# Mutating an antibody Fv against replication factor A protein 3

The target, replication factor A protein 3 from Asteraceae: MDTQNPAVLVNGDLLRNYVGTRVRTVIQVVRPDAGGLTGRSTDEKQIVVKGTLPSPLTTFVEVIGVADTAQSIRAEIVTNFGDAFDTNNFNQLCQLANGDYRHLFI

The starting Fv: VH: EVQLVQSGAEVKKPGSSVKVSCKASGGTLSKHIVSWVRQAPGQGLEWMGGIIAIMGLINYAQKFQGRVTITADESTSTAYMELSSLRSEDTAVYYCARDSGKTTALDIWGQGTLVTVSS VL: NFMLTQPHSVSESPGKTVTISCTRSSGRIEDYLLYWYQQRPGSAPTTVIYRGDKRPSGVPDRFSGSIDSSSNSASLTISGLKTEDEADYYCQSFEIIVFAIVFGGGTKLTVL

Co-folded model of the target and the binder:
Amino acid sequence: MDTQNPAVLVNGDLLRNYVGTRVRTVIQVVRPDAGGLTGRSTDEKQIVVKGTLPSPLTTFVEVIGVADTAQSIRAEIVTNFGDAFDTNNFNQLCQLANGDYRHLFI
Amino acid sequence: EVQLVQSGAEVKKPGSSVKVSCKASGGTLSKHIVSWVRQAPGQGLEWMGGIIAIMGLINYAQKFQGRVTITADESTSTAYMELSSLRSEDTAVYYCARDSGKTTALDIWGQGTLVTVSS
Amino acid sequence: NFMLTQPHSVSESPGKTVTISCTRSSGRIEDYLLYWYQQRPGSAPTTVIYRGDKRPSGVPDRFSGSIDSSSNSASLTISGLKTEDEADYYCQSFEIIVFAIVFGGGTKLTVL
Repeated sequence: MDTQNPAVLVNGDLLRNYVGTRVRTVIQVVRPDAGGLTGRSTDEKQIVVKGTLPSPLTTFVEVIGVADTAQSIRAEIVTNFGDAFDTNNFNQLCQLANGDYRHLFI
Repeated sequence: EVQLVQSGAEVKKPGSSVKVSCKASGGTLSKHIVSWVRQAPGQGLEWMGGIIAIMGLINYAQKFQGRVTITADESTSTAYMELSSLRSEDTAVYYCARDSGKTTALDIWGQGTLVTVSS
Repeated sequence: NFMLTQPHSVSESPGKTVTISCTRSSGRIEDYLLYWYQQRPGSAPTTVIYRGDKRPSGVPDRFSGSIDSSSNSASLTISGLKTEDEADYYCQSFEIIVFAIVFGGGTKLTVL
């Protein structure tokens, strides 16, 4: 049994495949709101994140939580990732981690 | 079984560039994470960047962004790291390292290449 | 973004047990794959622990790894300490989100 159990790496397109599952993703913050934030996935989907946010909030955040719909995540933790992030690189990583080369990441 | 063999030691002047090679024997590099790690005398390990050649996926540590270029030649099973605008603090042993194919751990290391930058 | 902090040095007598810590400054340590490497003078590092607590083939079972979420730290424990265990030890995190590797500052283990 593993002591480390990282959540599944997803972008917006992949989120629908993991409803009910613990996921990890990067969200560009569009606006904070009551109970969380509304943001944009690295592949340009609108995602709602419900949960406690760090203060102050950076432009990009890492979100680990349970996907509760194809467009929303109930966050366990939201972590600041700064104001610059390579979204194309992240989208490639999501494809790699969910495809034929997933063995490189586990 | 798989071995990573690096190019030989180099002495460089400040402001110049160095290109270190890393050739796999008994295996390949293209379907693996290949990392470049340096270690200045008496200092710790410092990741510079990595490549997964079959995916065209490359990333560099922020400290080296703009000065480092990592490439691979799949036909020769060789990876390269080029560091430009050298300064004396770039004097270090430069390692290439690869995963074993089972995890992302850096299990297979080259012998290291000493690069000395002297003014 | 974050740091992995290790003590600069530790020492202990042969036959005893030593523990080397590795504390993550941001994000939960259990959410990022963590590795330990041994480096003897003049040699490349070798893996002694992967994925927090697993031993590669050939690594003695007196080497063990653990994760403590409450202190946000990992530990490398070496029991039955031998003089050949004198080396530098590095923790390392694989940051899958950004395809990046971060090393701790390293710990010099002295066996006296």

The heavy chain meets target helices around Leu96 and Tyr101. CDR-L3 covers a hydrophobic patch around Phe81, while CDR-L1 lies between Arg22 and the target's N-terminal loop.

Binder residues carry H: or L: and are numbered sequentially along each chain; unprefixed residues are the target's. All structures and outcomes are computer predictions, not measurements. Each step mutates the template, the best design so far.

## L:D31S

L:Asp31 forms a salt bridge with Arg22, contacts Ile64 and hydrogen-bonds to Arg24 through its backbone. What does serine do here?

It scores below the template. Only the backbone bond survives, suggesting that the charge matters in this pose.

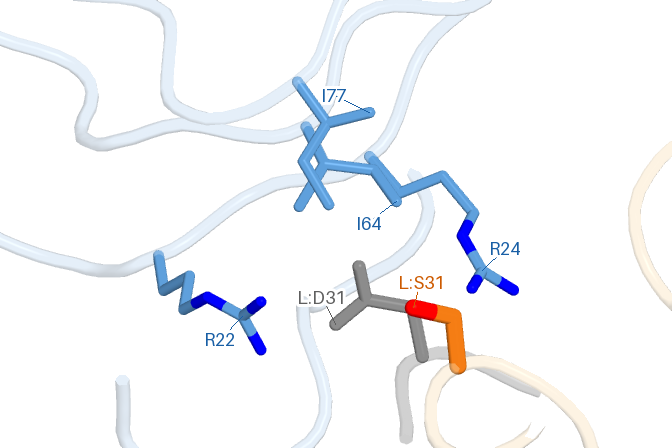
L:D31S near Arg22, Arg24 and Ile64, with the old side chain gray, the new one orange and target residues blue. Dashes in these pictures mark polar contacts in a single prediction; only those that persist from model to model count as bonds in the text.

## L:I29L

The backbone of L:Ile29 hydrogen-bonds to Gln4. How does its isomer compare?

Leucine is expected to reduce affinity. It finds no stable contact, the pose shifts, and salt bridges to Arg22 and Glu76 disappear. Different branching may reshape the loop.

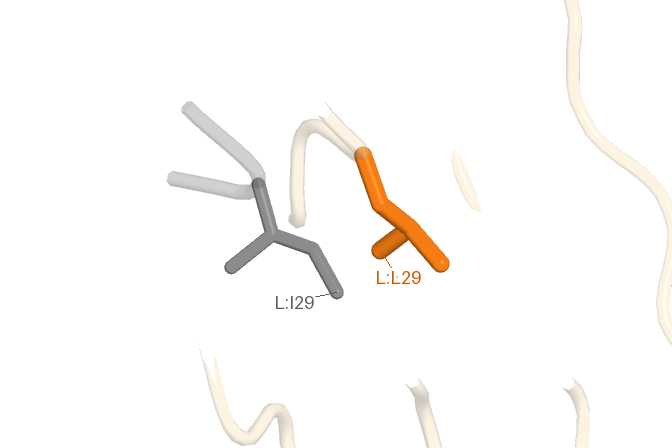
L:I29L, with no target residue close enough to draw.

## H:M55V

H:Met55, in CDR-H2, rests against Leu96. What follows from shortening it?

Valine scores above methionine and enters the template. It also touches Leu96, so the contacts leave the gain unexplained, though a less flexible side chain may cost less to immobilize.

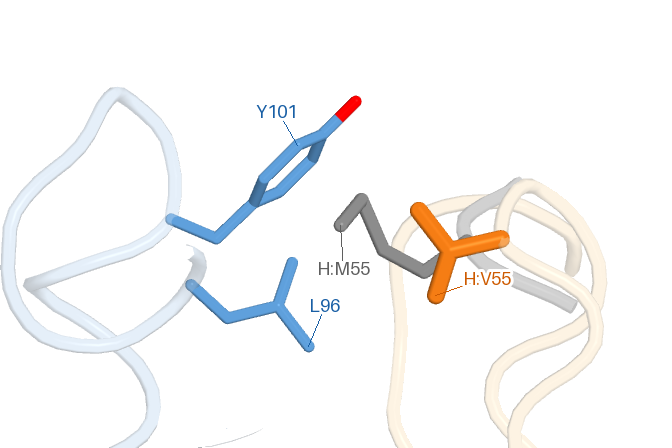
H:M55V beside Leu96 and Tyr101.

## L:Y32R

L:Tyr32 lies against Arg24 and hydrogen-bonds to Glu62 and, through its backbone, Gln4. How does arginine fare?

The score is about level, and tyrosine stays. Arginine touches Pro6, while L:Glu30 gains a salt bridge to Arg24 and L:Asp31 loses its bridge to Arg22. These changes may cancel.

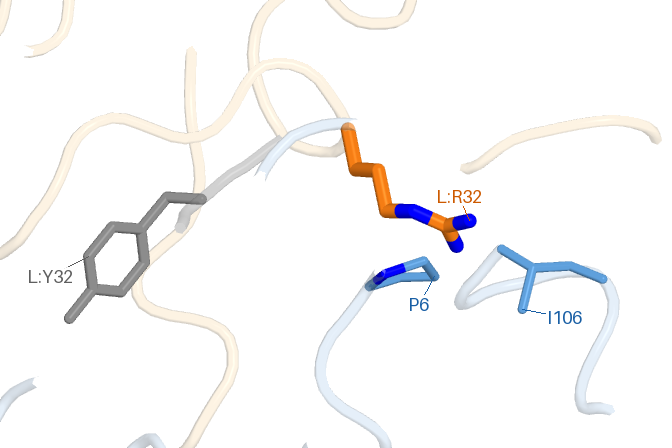
L:Y32R near Pro6 and Ile106, with the old binder laid onto the new pose.

## L:E30N

L:Glu30 only grazes Gln4 and Asn5. Does a neutral amide change anything?

Predicted affinity hardly moves, and the template stands. Asparagine merely brushes Met1, so the position seems peripheral in this pose, although neighbors lose hydrogen bonds to Gln4 and Glu62.

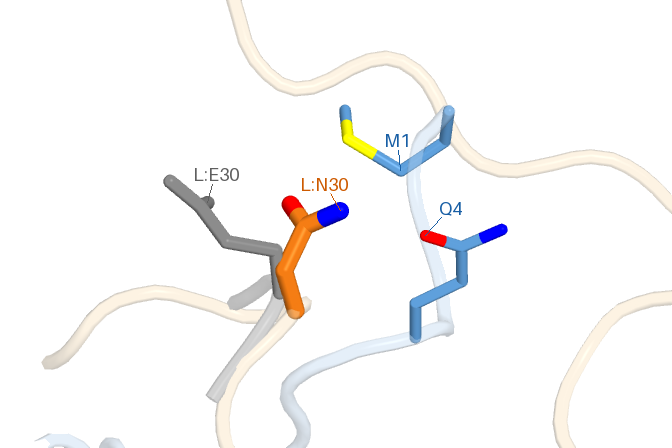
L:E30N near Met1 and Gln4.

## H:I54M + L:I96D

H:Ile54 contacts Tyr101, and L:Ile96, in CDR-L3, sits against Leu9, Arg24 and Phe105. What happens with methionine and aspartate, respectively?

The pair scores far below the template and yields no reliable pose. Burying a carboxylate beside hydrophobic residues is a plausible cause, but neither mutation is tested alone.

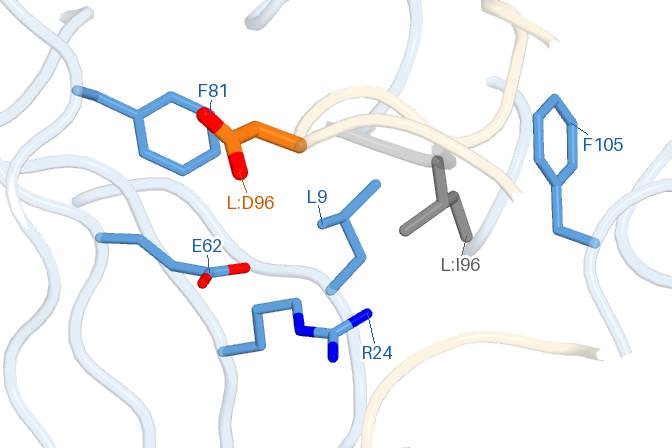
L:I96D laid onto the earlier pose, near Leu9, Arg24 and Phe105.

## H:I54S + L:I29L

H:Ile54 leans on Tyr101, and the L:Ile29 backbone bonds to Gln4. How do serine and leucine perform together?

They are expected to enhance affinity, and both are carried forward. H:Ser54 hydrogen-bonds to Tyr101, while H:Lys31 gains a salt bridge to Asp100 and a backbone bond to His103. L:Leu29 has no persistent contact, and L:Asp31 leaves Arg22, Arg24 and Ile64. Leucine alone scored lower earlier, which hints that serine helps, but the template has changed and the mutations may interact.

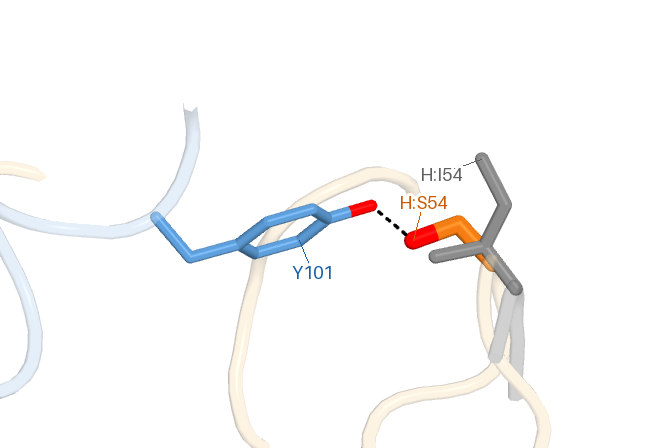
H:I54S beside Tyr101.

## L:D31S

L:Asp31 now touches Thr3 and hydrogen-bonds to Gln4. What does serine do in this setting?

This time it scores above the template and is kept. L:Ser31 forms a hydrogen-bond network with Thr3 and Gln4, and L:Tyr32 gains a backbone-to-backbone bond with Thr3. With no salt bridge left to sacrifice here, a small hydroxyl side chain probably lets the loops fit closely.

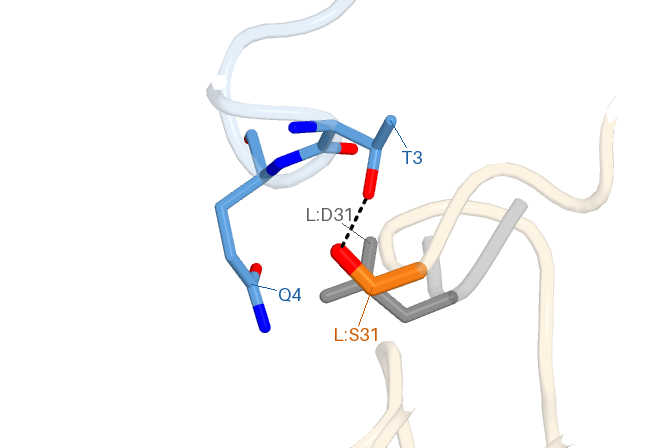
L:D31S beside Thr3 and Gln4.

## L:Y32E

L:Tyr32 now contacts Gln4, Pro6 and Ile106 and hydrogen-bonds to Thr3, Ala7 and Arg24. What is the effect of glutamate?

It is expected to reduce affinity. Glutamate only skims Thr3 and Ile106, and L:Ser31 loses backbone bonds to Thr3. The ring apparently supports this loop arrangement.

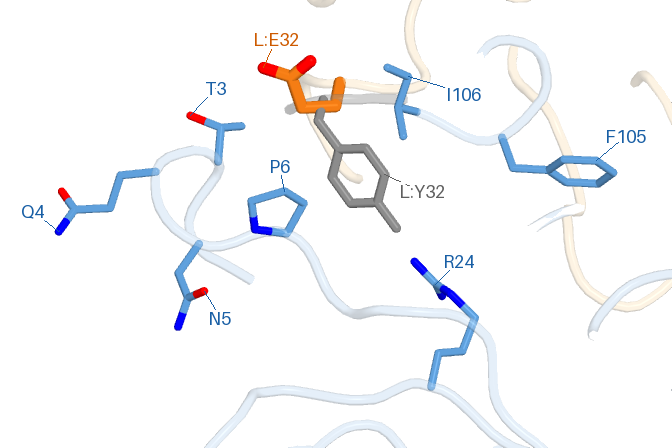
L:Y32E among Thr3, Pro6, Arg24 and Ile106.

## L:I97L

L:Ile97 nestles among Arg24, Val26, Glu62, Phe81, Phe85 and Phe90. Does branching matter here?

Leucine scores about the same and is not adopted. It keeps all those partners, although CDR-L1 loses some Thr3 contacts. The pocket seems to accept either hydrophobic shape.

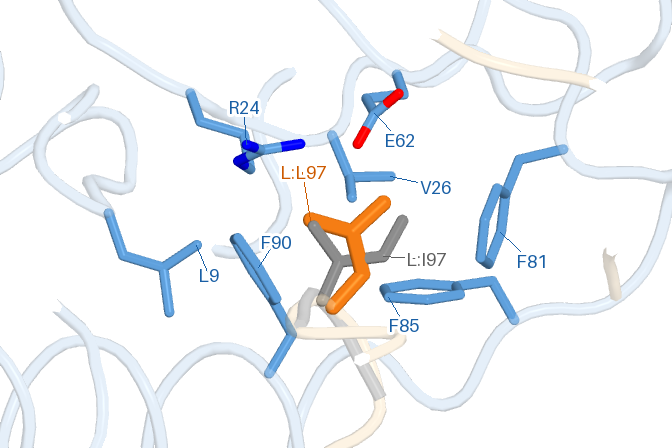
L:I97L among Val26, Phe81, Phe85 and Phe90.

## H:V55Y + L:G27L

H:Val55 contacts Leu96 and Tyr101, while L:Gly27 scarcely reaches Thr79. What does enlarging both do?

The variant scores far below the template. Tyrosine keeps valine's partners and leucine meets Thr79 and Phe81, but H:Ile52 loses Tyr101 and Leu104. The ring may crowd CDR-H2, or replacing glycine may strain CDR-L1; this step cannot separate the two.

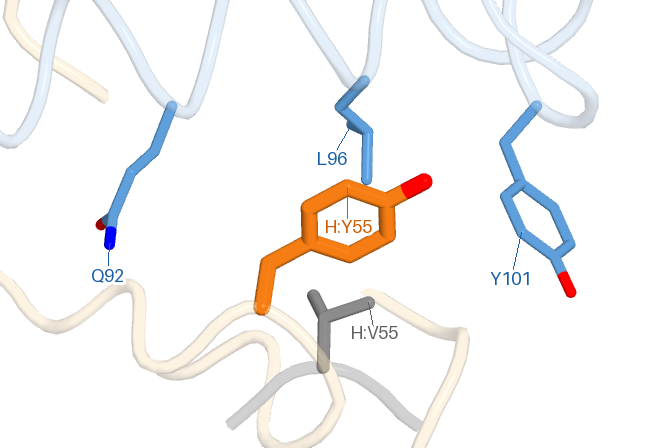
H:V55Y near Gln92, Leu96 and Tyr101.

## L:Y32R

L:Tyr32 links the N-terminal loop with Arg24 and Ile106. How does arginine compare on this template?

Here it scores below tyrosine. Arginine retains Pro6 but brings positive charge near Arg24, and backbone bonds to Thr3 are lost. Tyrosine probably contributes more in this arrangement than in the earlier one.

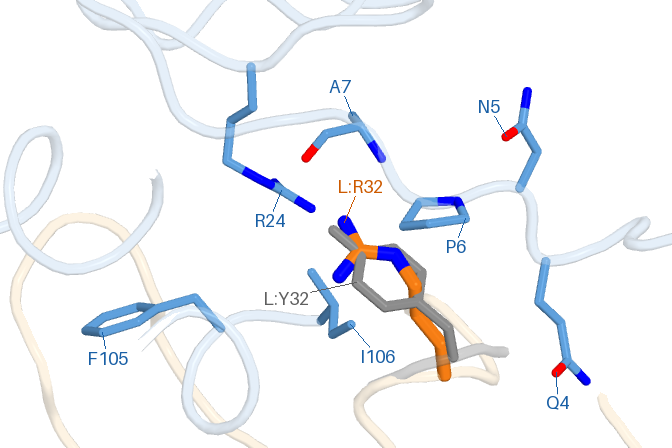
L:Y32R near Pro6, Arg24 and Ile106.

## H:D99I

H:Asp99, in CDR-H3, hydrogen-bonds to His103 and touches Leu104. What if it becomes hydrophobic?

The mutation is expected to reduce affinity. Isoleucine hardly reaches Leu104, and other heavy-chain contacts with Tyr101, His103 and Leu104 vanish. Aspartate's hydrogen bond likely helps seat this region.

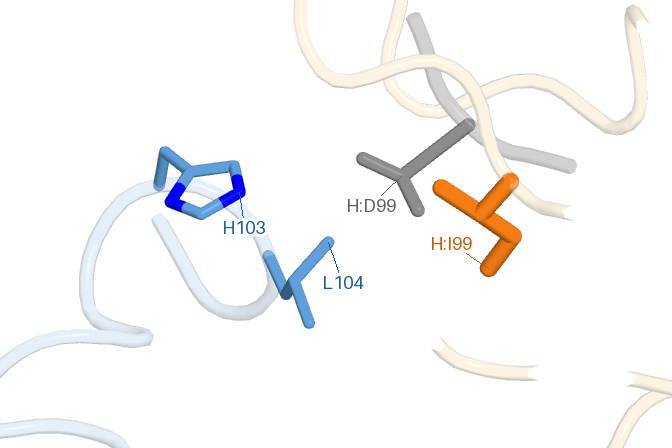
H:D99I beside His103 and Leu104.

## L:E30R + L:S31R

L:Glu30 now touches Thr3 and forms a salt bridge with Arg22, while L:Ser31 bonds to Thr3 and Gln4. How do two arginines fare?

Together they are expected to reduce affinity sharply. L:Arg30 faces the like charge of Arg22, and L:Arg31 only brushes Gln4. Repulsion and lost hydrogen bonds could both contribute.

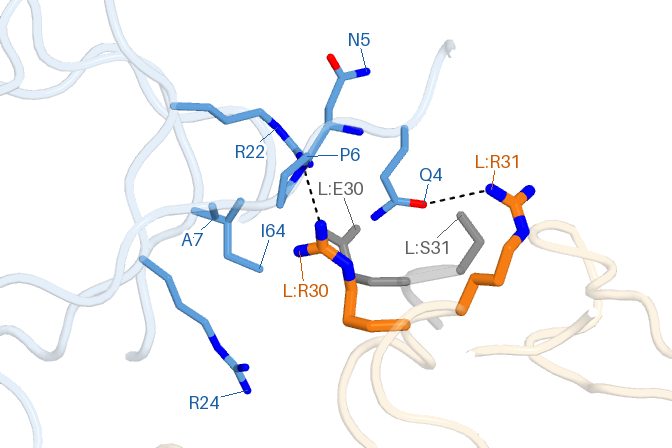
L:E30R + L:S31R near Gln4, Arg22 and Arg24.

## L:S31N + L:I96M

L:Ser31 bonds to the N-terminal loop, and L:Ile96 contacts Arg24 and Phe105. What comes of longer side chains with similar character?

This combination scores below the template. Methionine adds Leu9 to its partners, while asparagine keeps the backbone-to-backbone bond with Thr3 but loses serine's other hydrogen bonds. That loss may outweigh the added packing, though neither effect is isolated.

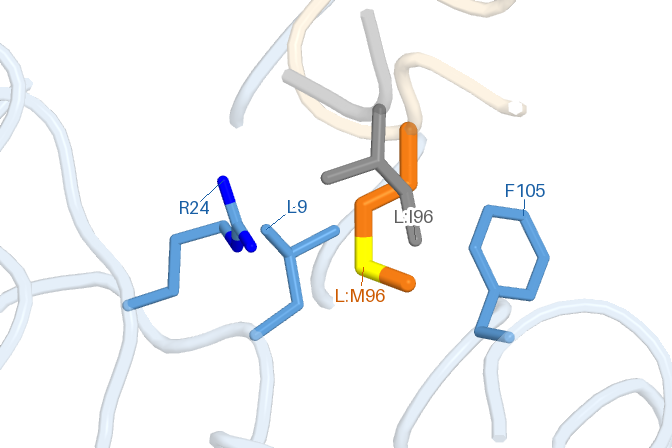
L:I96M near Leu9, Arg24 and Phe105.

## What the predictions favor

The best design carries H:I54S + H:M55V + L:I29L + L:D31S and scores far above the start, with a confidently modelled interface.

Its sequence: VH: EVQLVQSGAEVKKPGSSVKVSCKASGGTLSKHIVSWVRQAPGQGLEWMGGIIASVGLINYAQKFQGRVTITADESTSTAYMELSSLRSEDTAVYYCARDSGKTTALDIWGQGTLVTVSS VL: NFMLTQPHSVSESPGKTVTISCTRSSGRLESYLLYWYQQRPGSAPTTVIYRGDKRPSGVPDRFSGSIDSSSNSASLTISGLKTEDEADYYCQSFEIIVFAIVFGGGTKLTVL

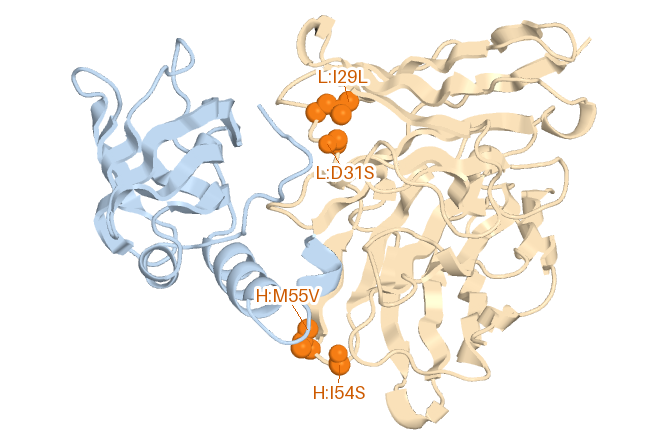
The final complex, with the target pale blue, the binder pale orange and side chains that differ from the start as orange spheres.

Against the target's helices, the predictions favor compact H:Val55 on Leu96 and hydrogen-bonding H:Asp99 at His103. Small, polar H:Ser54 at Tyr101 is favored in company with L:Leu29. The hydrophobic patch suits aliphatic side chains at L:96 and L:97, with isoleucine or leucine serving at the latter.

CDR-L1 preferences depend on the pose. Aspartate is preferred at L:31 while it reaches Arg22, and serine once it faces Thr3 and Gln4, flanked by acidic L:Glu30 and aromatic L:Tyr32.

In that arrangement, the predictions argue against either charge at L:32 or isoleucine at H:99. On the weaker evidence of paired mutations, they also disfavor arginines at L:30 and L:31, a carboxylate at L:96, and added bulk at H:55 and L:27.